The target was a FecR protein domain-containing protein from Bacillales.

Target sequence: MAKLSKSGAFHFTTSGTKALFVVPKGVDGTIAISNNSNKAFVLLLNGAITISVKPYTIARIGTLSGGFSTRVAIRTRGAVNGAFIFQQT

Starting nanobody, numbered sequentially along the chain: QVQLQESGGGVVGPGGSLRLACAFSGRSGSIHYMAWFRQTPGEERDFVAAIEAADGSTSYGDFVEGRFTITRDNAKNTVNLQMNFLKPEDTADYYCAALVRRSPGEYYFYWGQGTQVTVSS

The predicted pose of the binder on its target:
């Protein structure tokens, strides 16, 4: 089977928590999230683990151990845009 | 290179208590978060608790209902989960996790192998 890959762009205009994608249970891989806007947002993993993503920067998560799904979201204070890539390793 | 080792699981009766521990070892960058998740057969892992390394902020899954407490021992580089008032529904494999910052904007997520908690009459 080909390895799982997901990518997309996002543009959110309102504050709040916005779901991006889910990494399925048993799938290891890497995540990159770019902030292509002039405001920071928070990358949120499984509702609990947060990473601040500064304007015009990229956050990378290089290892996802494959024992459960990972829900990937961002929390915003107003309009933000960017892109994400997940690639199974 | 980075390893997490859980301990403290076991068998206990309803209403009982257990204390889980997770030790972080190996070469690493800065720990950003340490957390506990649990999993029952056939279900997705549920978030149990997390603690942010920088300021000690904690968070818990809704099902915890004040019964569990996550703490960090900075000197020993460990995280503990005190579990009180255990119910049969808490029976699961409990996994420790760490989010490690290696450099600005670059993070790695590591999992332990789990420790079984069984709550039975």
């Amino acid at each position: 089977m080909a390895k799982l890959s997901k990518s997309g762009a996002f543009h959110f205009t309102t504050s709040g928590t916005k779901a991006l994608f889910v990494v399925p249970k048993g799938v290891d891989g890497t995540i990159a999230i770019s902030n292509n806007s002039n405001k920071a947002f928070v990358l949120l993993l499984n509702g609990a683990i947060t990473i601040s993503v500064k304007p015009y920067t990229i956050a990378r998560i290089g290892t996802l151990s494959g024992g459960f799904s990972t829900r990937v979201a961002i929390r915003t204070r107003g309009a933000v845009n960017g892109a994400f890539i997940f690639q199974q390793t | 290179q980075v390893q997490l080792q859980e301990s403290g699981g076991g068998v206990v009766g309803p209403g009982g208590s257990l204390r889980l521990a997770c030790a972080f070892s190996g070469r690493s960058g800065s720990i950003h978060y340490m957390a506990w998740f649990r999993q029952t057969p056939g279900e997705e892992r549920d978030f149990v608790a997390a603690i942010e390394a920088a300021d000690g902020s904690t968070s818990y899954g809704d099902f915890v209902e004040g019964r569990f407490t996550i703490t960090r021992d900075n000197a020993k580089n460990t995280v503990n989960l005190q579990m009180n008032f255990l119910k049969p529904e808490d029976t699961a494999d409990y996994y420790c996790a760490a989010l490690v910052r290696r450099s600005p904007g670059e993070y790695y997520f590591y999992w332990g192998q789990g420790t079984q908690v069984t709550v039975s009459s």

All structures and binding effects were predicted from computer models of the interface, and none was measured.

The binder was modified through S59Y, Y107S, Y108V and F109M, and its predicted affinity fell sharply. In the starting design, CDR3 residues Tyr107, Tyr108 and Phe109 lay against target Ile51, Gly62 and the Leu45/Ile49 pair, respectively, while Ser59 in CDR2 only grazed target Ala48. The mutant could not be placed reliably on the target. Removing neighbouring aromatic rings may have weakened the loop's hydrophobic packing, but no single substitution could be blamed. The starting design remained the current lead.

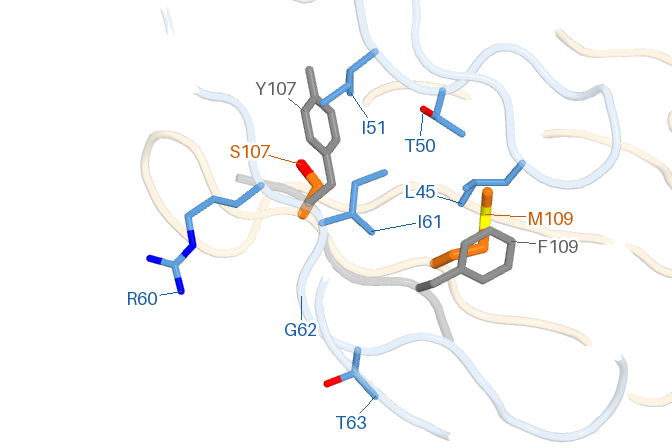
F109M and Y107S are shown near target Leu45, Ile51 and Arg60 to Thr63, with old side chains in gray, new ones in orange and target residues in blue. In every panel, a dashed line is a polar contact in that particular model; only those that persist from model to model count as bonds in the text.

The complex bearing Y33N was predicted to be about as tight as that of the current lead. Tyr33 in CDR1 had contacted target Ile49 and Thr50 and hydrogen-bonded to the latter, whereas the smaller Asn33 kept only Ile49. Binder Glu52 took up a hydrogen bond to Thr50 and CDR3 gained contacts with target Leu64, which may have compensated. The substitution was not retained.

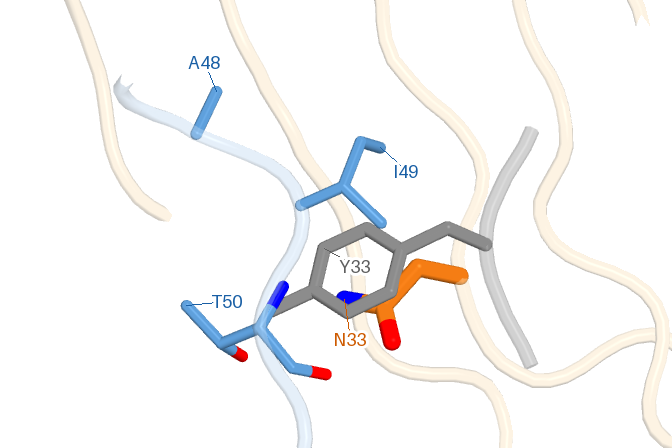
Y33N is shown with target Ala48, Ile49 and Thr50.

If tested, Y107H would be expected to come out far behind the current lead, and it was dropped. Tyr107 had rested on target Ile51 while its backbone hydrogen-bonded to the backbones of Arg60 and Gly62. With histidine, no dependable binding arrangement emerged. Histidine can form the same backbone bonds, so the loss pointed to the side chain: the larger, less polar tyrosine ring probably covered Ile51 better and held the loop in register.

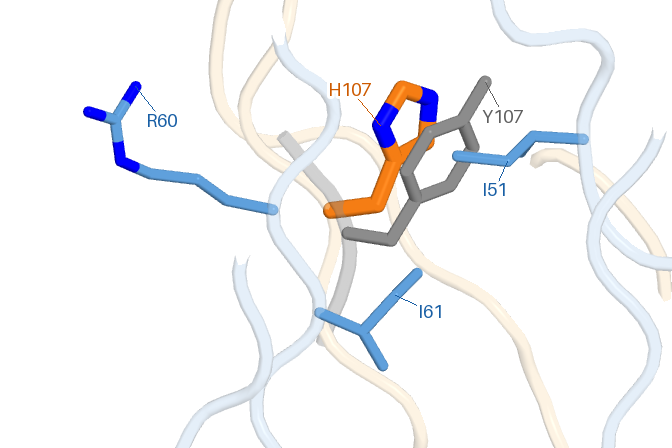
Y107H is shown with target Ile51, Arg60 and Ile61.

With F109Y, the binder's predicted affinity held steady. Tyr109 preserved the packing of Phe109 on target Leu45 and Ile49, reached Thr70 and formed a hydrogen bond to Asn46, as its added hydroxyl allows. Its backbone bonding shifted from target Thr63 to Gly62 and Leu64. The extra contacts brought no computed benefit, possibly because burying a hydroxyl costs about as much as its hydrogen bond returns. The current lead was unchanged.

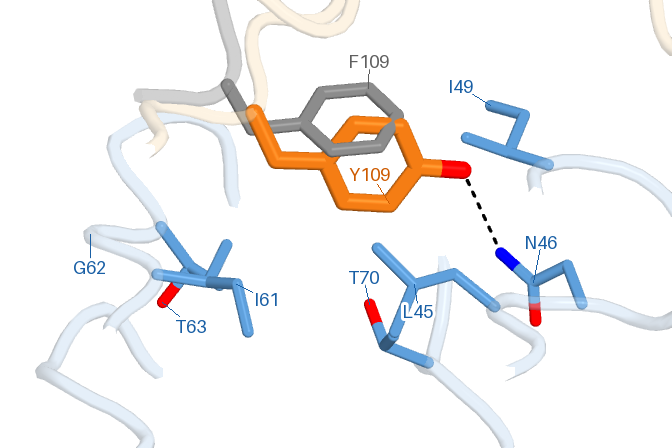
F109Y is shown with target Leu45, Asn46, Ile49, Thr63 and Thr70.

The modelled complex with Y108S was likely no different in strength from the current lead, which stayed in place. Tyr108 had lain over target Gly62, while Ser108 merely brushed Thr63. That the ring could be removed at so little cost suggested it contributed much less than its neighbour at binder position 107.

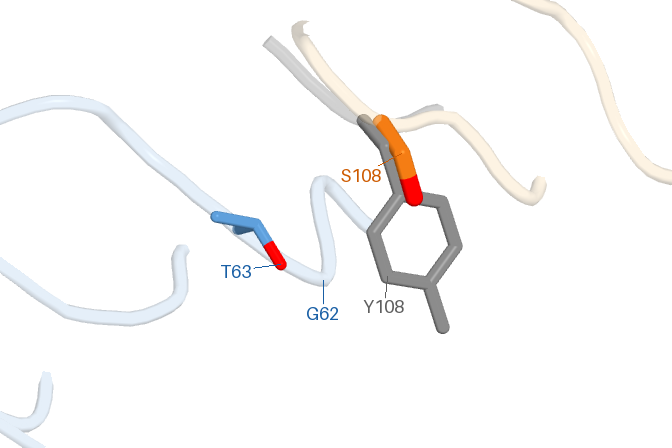
Y108S is shown with target Gly62 and Thr63.

A mutant combining H32K, Y33F, L99S and F109Y was predicted to fall far behind the current lead and was discarded. His32 and Tyr33 had hydrogen-bonded to target Thr50, Leu99 in CDR3 had packed against target Ile49 and Ile51, and Phe109 against Leu45 and Ile49. The mutant's position on the target was uncertain. F109Y had been tolerated alone, and a small polar serine facing isoleucines was a plausible liability, although the CDR1 changes could also have contributed.

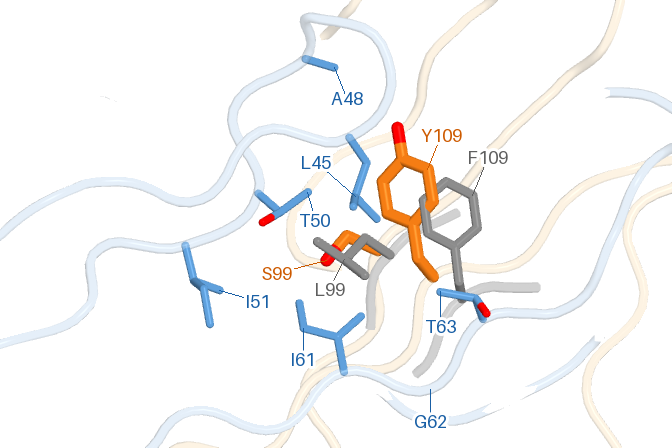
F109Y and L99S are shown with target Leu45, Thr50, Ile51 and Ile61 to Thr63.

Introducing Y33L, L99W, Y107N and F109H lowered the predicted affinity steeply. The original residues had together covered the target's hydrophobic patch of Leu45, Ile49 and Ile51, and no credible complex was obtained without them. Asparagine and histidine brought polar groups to this surface, and tryptophan may have been too bulky at binder position 99. These effects could not be separated, and none of the substitutions was kept.

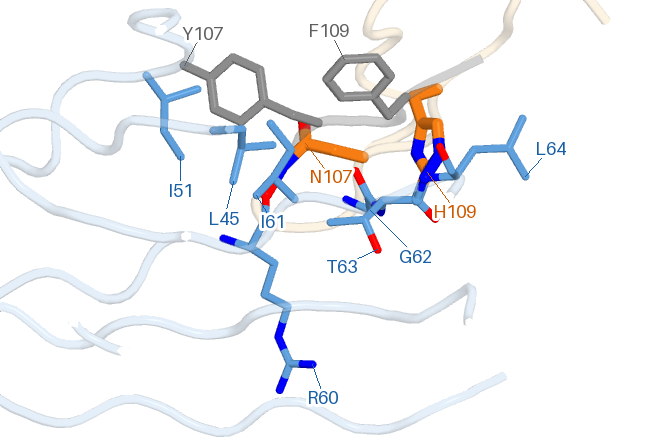
F109H and Y107N are shown with target Leu45, Ile51 and Arg60 to Leu64.

The complex bearing G105E, Y107L and Y108R was predicted to be looser than that of the current lead, and the mutant was set aside. Gly105 and Tyr107 had both hydrogen-bonded to the backbone of target Arg60, with Tyr108 alongside at target Gly62. The new loop had no well-defined placement. If position 107 was responsible, hydrophobicity alone did not replace the tyrosine ring, but the newly introduced charges offered another explanation.

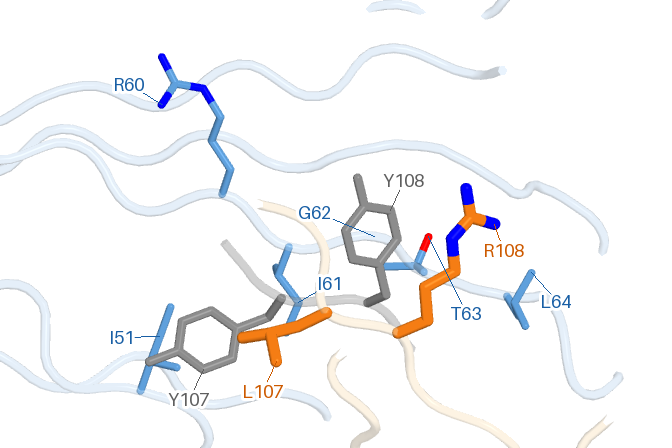
Y107L and Y108R are shown with target Ile51 and Arg60 to Leu64.

In a test, Y108W would be expected to come out level with the current lead. Trp108 lay on target Gly62 just as tyrosine had, and binder Tyr95, Tyr110 and Trp111 gained contacts with the target loop spanning Leu64 to Phe68. With both serine and tryptophan tolerated, position 108 appeared largely indifferent to size. The substitution was not carried forward.

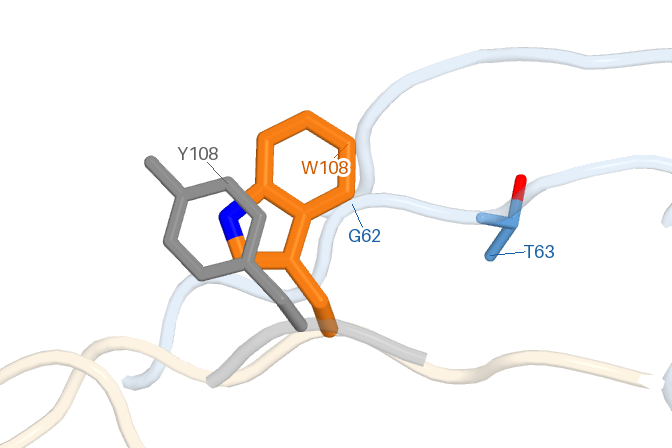
Y108W is shown with target Gly62 and Thr63.

The binder was modified through F109L, and its predicted affinity rose. Phe109 had packed against target Leu45 and Ile49 and bonded to the Thr63 backbone, whereas Leu109 made only light contact with these residues and with Ile61, Gly62 and Leu64. Framework residue Phe37 of the binder moved from target Phe68 to Ile49. The contacts did not explain the gain, although a smaller aliphatic side chain may have fitted more easily. This mutant became the current lead.

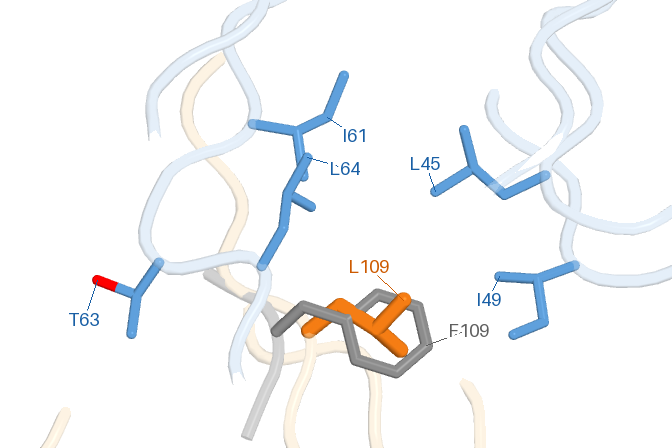
F109L is shown with target Leu45, Ile49, Ile61, Thr63 and Leu64.

With H32M, G105N, Y107M and Y108F, the modelled complex was likely looser than with the current lead. His32 had by now only skimmed target Thr50, but Gly105, Tyr107 and Tyr108 still lined target Arg60 and Gly62. No reliable bound structure was found, and the mutant was rejected. The result was consistent with flexible methionine being a poor replacement for Tyr107, without isolating that substitution.

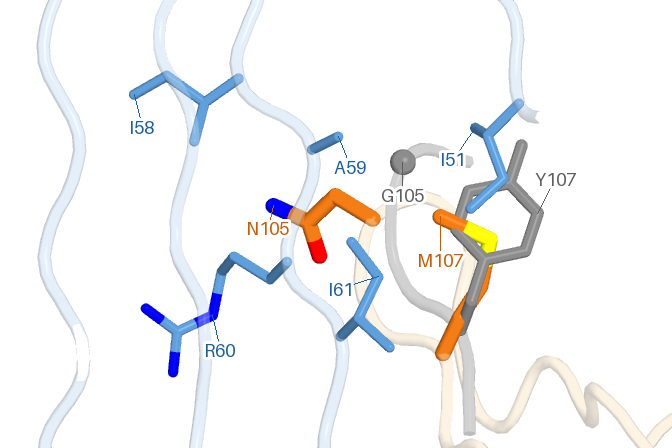
Y107M and G105N are shown with target Ile51 and Ile58 to Ile61.

The combination of E52L, G105V and Y108T was predicted to finish level with the current lead and was not adopted. Val105 kept the backbone hydrogen bond to target Arg60 and added packing on Ile58, so glycine was not required for that bond. Leu52 lost the marginal contact of Glu52 with target Thr50, and Thr108 sat more lightly on Gly62 than tyrosine had. Small gains and losses may have cancelled.

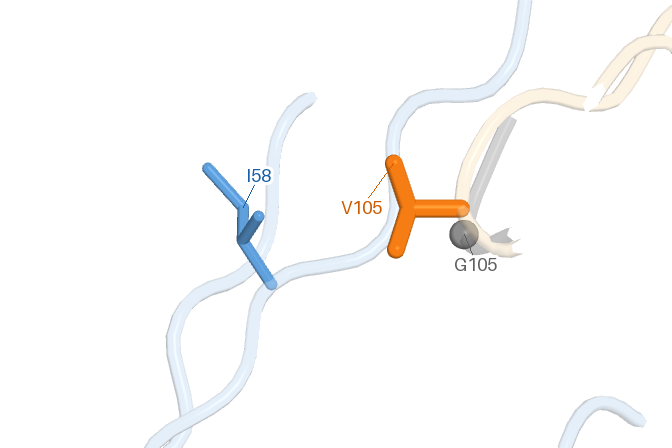
G105V is shown with target Ile58.

When E106L, Y107V, Y108F and L109V were introduced, predicted affinity fell. Glu106 and Leu109 had made only glancing contacts, the former with target Arg60, while Tyr107 and Tyr108 had packed on Ile51 and Gly62. The mutant did not settle into a convincing complex. Short, branched valines may have failed to reach the hydrophobic surface, and this was another unfavourable combination lacking Tyr107. The current lead was retained.

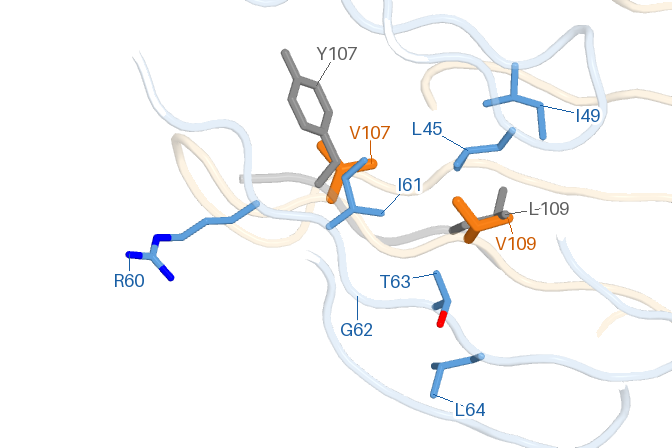
L109V and Y107V are shown with target Leu45, Ile49 and Arg60 to Leu64.

The complex bearing R101Q, Y108S and L109Y was predicted to be no different from that of the current lead. Neither arginine nor glutamine at binder position 101 engaged the target consistently, and Ser108 exchanged packing on Gly62 for slight contact with Ile61 and Thr63. Unlike the lightly seated leucine, Tyr109 packed on target Leu45, Ile49, Leu64 and Thr70 and hydrogen-bonded to Asn46 and the Thr63 and Ser65 backbones. The richer contacts again gave no advantage, and the mutant was not kept.

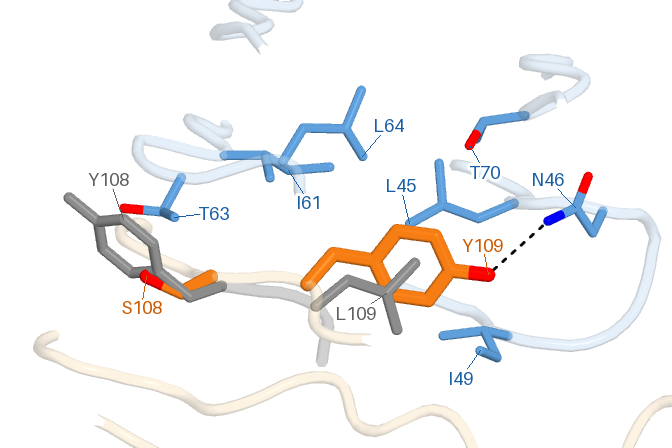
L109Y and Y108S are shown with target Leu45, Asn46, Ile49, Thr63, Leu64 and Thr70.

If tested, a mutant with E106D, Y108S and L109Y would be expected to match the current lead. Asp106 kept the negative charge near target Arg60 but, like glutamate, made little contact. Ser108 rested on target Thr63, and Tyr109 repeated its contacts from the preceding mutant, while binder Phe37 lost Ile49. The shorter acid appeared tolerable in this setting, and the current lead stood.

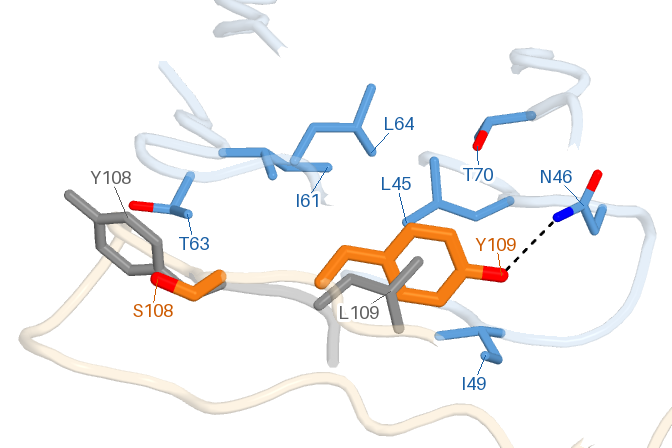
L109Y and Y108S are shown with target Leu45, Asn46, Ile49, Ile61, Thr63 and Thr70.

The binder was modified through G105V, E106Y and L109Y, and its predicted affinity declined. Val105 retained the backbone bond to target Arg60, and Tyr106 lay against Arg60 and Thr30. Tyr109, however, packed only on Leu45, with a backbone bond to Gly62. Binder Leu99 slid from target Ile49 and Ile51 to Thr50, and Phe37 also left Ile49. Uncovering these isoleucines was a plausible cause, and losing the acid beside Arg60 may have added to it. The mutant was dropped.

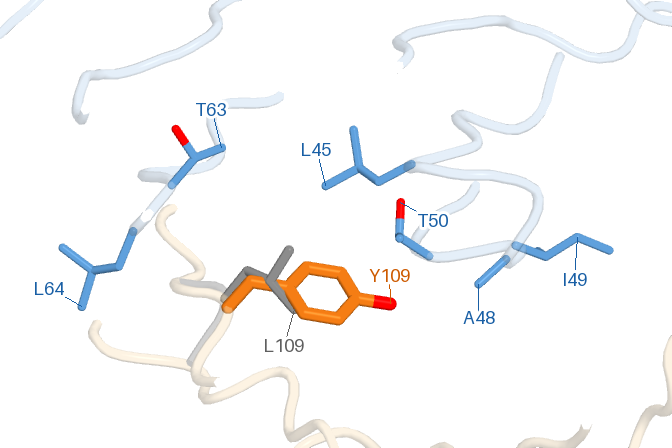
L109Y is shown with target Leu45, Ala48 to Thr50, Thr63 and Leu64.

The complex bearing H32Y, E52R and P104E was predicted to be much tighter than that of the current lead. Glu104 formed a salt bridge with target Lys54, where proline had made no lasting contact. Tyr32 stayed peripheral, grazing target Thr50 and Ile51, and Arg52 gave up the faint Thr50 contact of glutamate. Elsewhere, binder Phe37, Tyr95 and Leu109 gained packing on target Phe68, Gly67 and Thr70, respectively. The new charge pair may have helped, but its contribution was not isolated. All three substitutions entered the current lead.

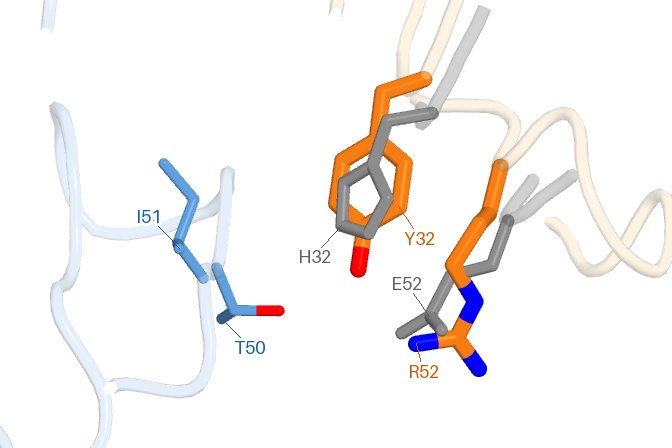
H32Y and E52R are shown with target Thr50 and Ile51.

A mutant with Y32L, A53G, L99F and Y108S was predicted to come out far ahead of the current lead, and replaced it. Leu99 had packed on target Ile49 and Ile51, and Phe99 extended this coverage to Leu45 and Ile61. Leu32 and Ser108 touched the target only lightly, and position 53 remained out of steady contact. Binder Asp46 gained a salt bridge with target Arg71, and Tyr33 a hydrogen bond to the Thr50 backbone. Fuller coverage of the hydrophobic patch by phenylalanine was the most plausible explanation, although L99F was never examined alone.

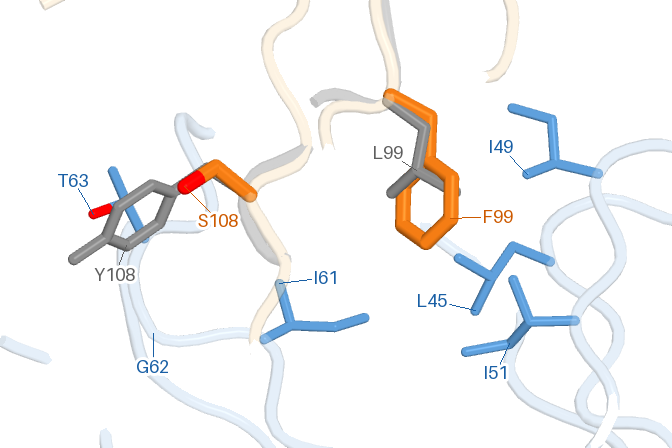
L99F and Y108S are shown with target Leu45, Ile49, Ile51 and Ile61 to Thr63.

This mutant was the best design overall, with a confidently modelled interface and far stronger predicted binding than the starting nanobody. It differed from the start by H32L, E52R, A53G, L99F, P104E, Y108S and F109L.

Final sequence: QVQLQESGGGVVGPGGSLRLACAFSGRSGSILYMAWFRQTPGEERDFVAAIRGADGSTSYGDFVEGRFTITRDNAKNTVNLQMNFLKPEDTADYYCAAFVRRSEGEYSLYWGQGTQVTVSS

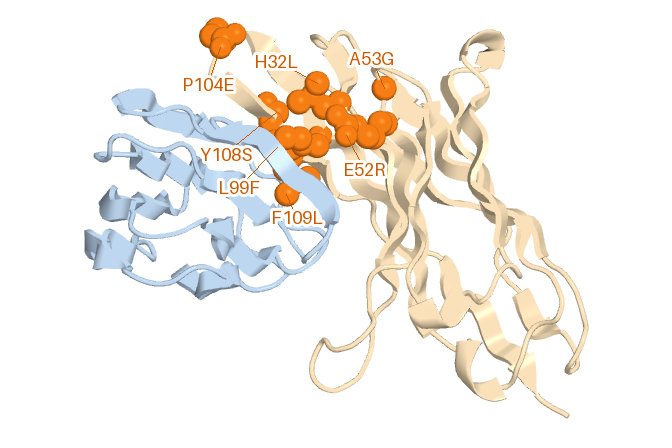
The final complex is shown with the target in pale blue, the binder in pale orange and the side chains that differ from the start as orange spheres.

Overall, the predictions favoured a binder that covered the target's hydrophobic Leu45, Ile49, Ile51 and Ile61 while pairing its CDR3 backbone with the target stretch from Arg60 to Ser65. The best design used phenylalanine at binder position 99, tyrosine at 107 and leucine at 109, where tyrosine made more contacts without improving the prediction. Binder Tyr33 hydrogen-bonded to target Thr50, although asparagine was tolerated there, and the framework aromatics Phe37, Tyr95 and Trp111 packed around target Phe68. Acidic residues suited the basic rim: binder Asp46 and Glu106 paired with target Arg71 and Arg60, while the bridge from Glu104 to Lys54 appeared on its introduction but was not among the final contacts. Position 108 accepted both small and large side chains. The predictions argued most consistently against replacing Tyr107, since every mutant lacking it fared worse. Less certainly, they disfavoured serine or tryptophan at position 99 and changes that drew the binder off the target's isoleucines.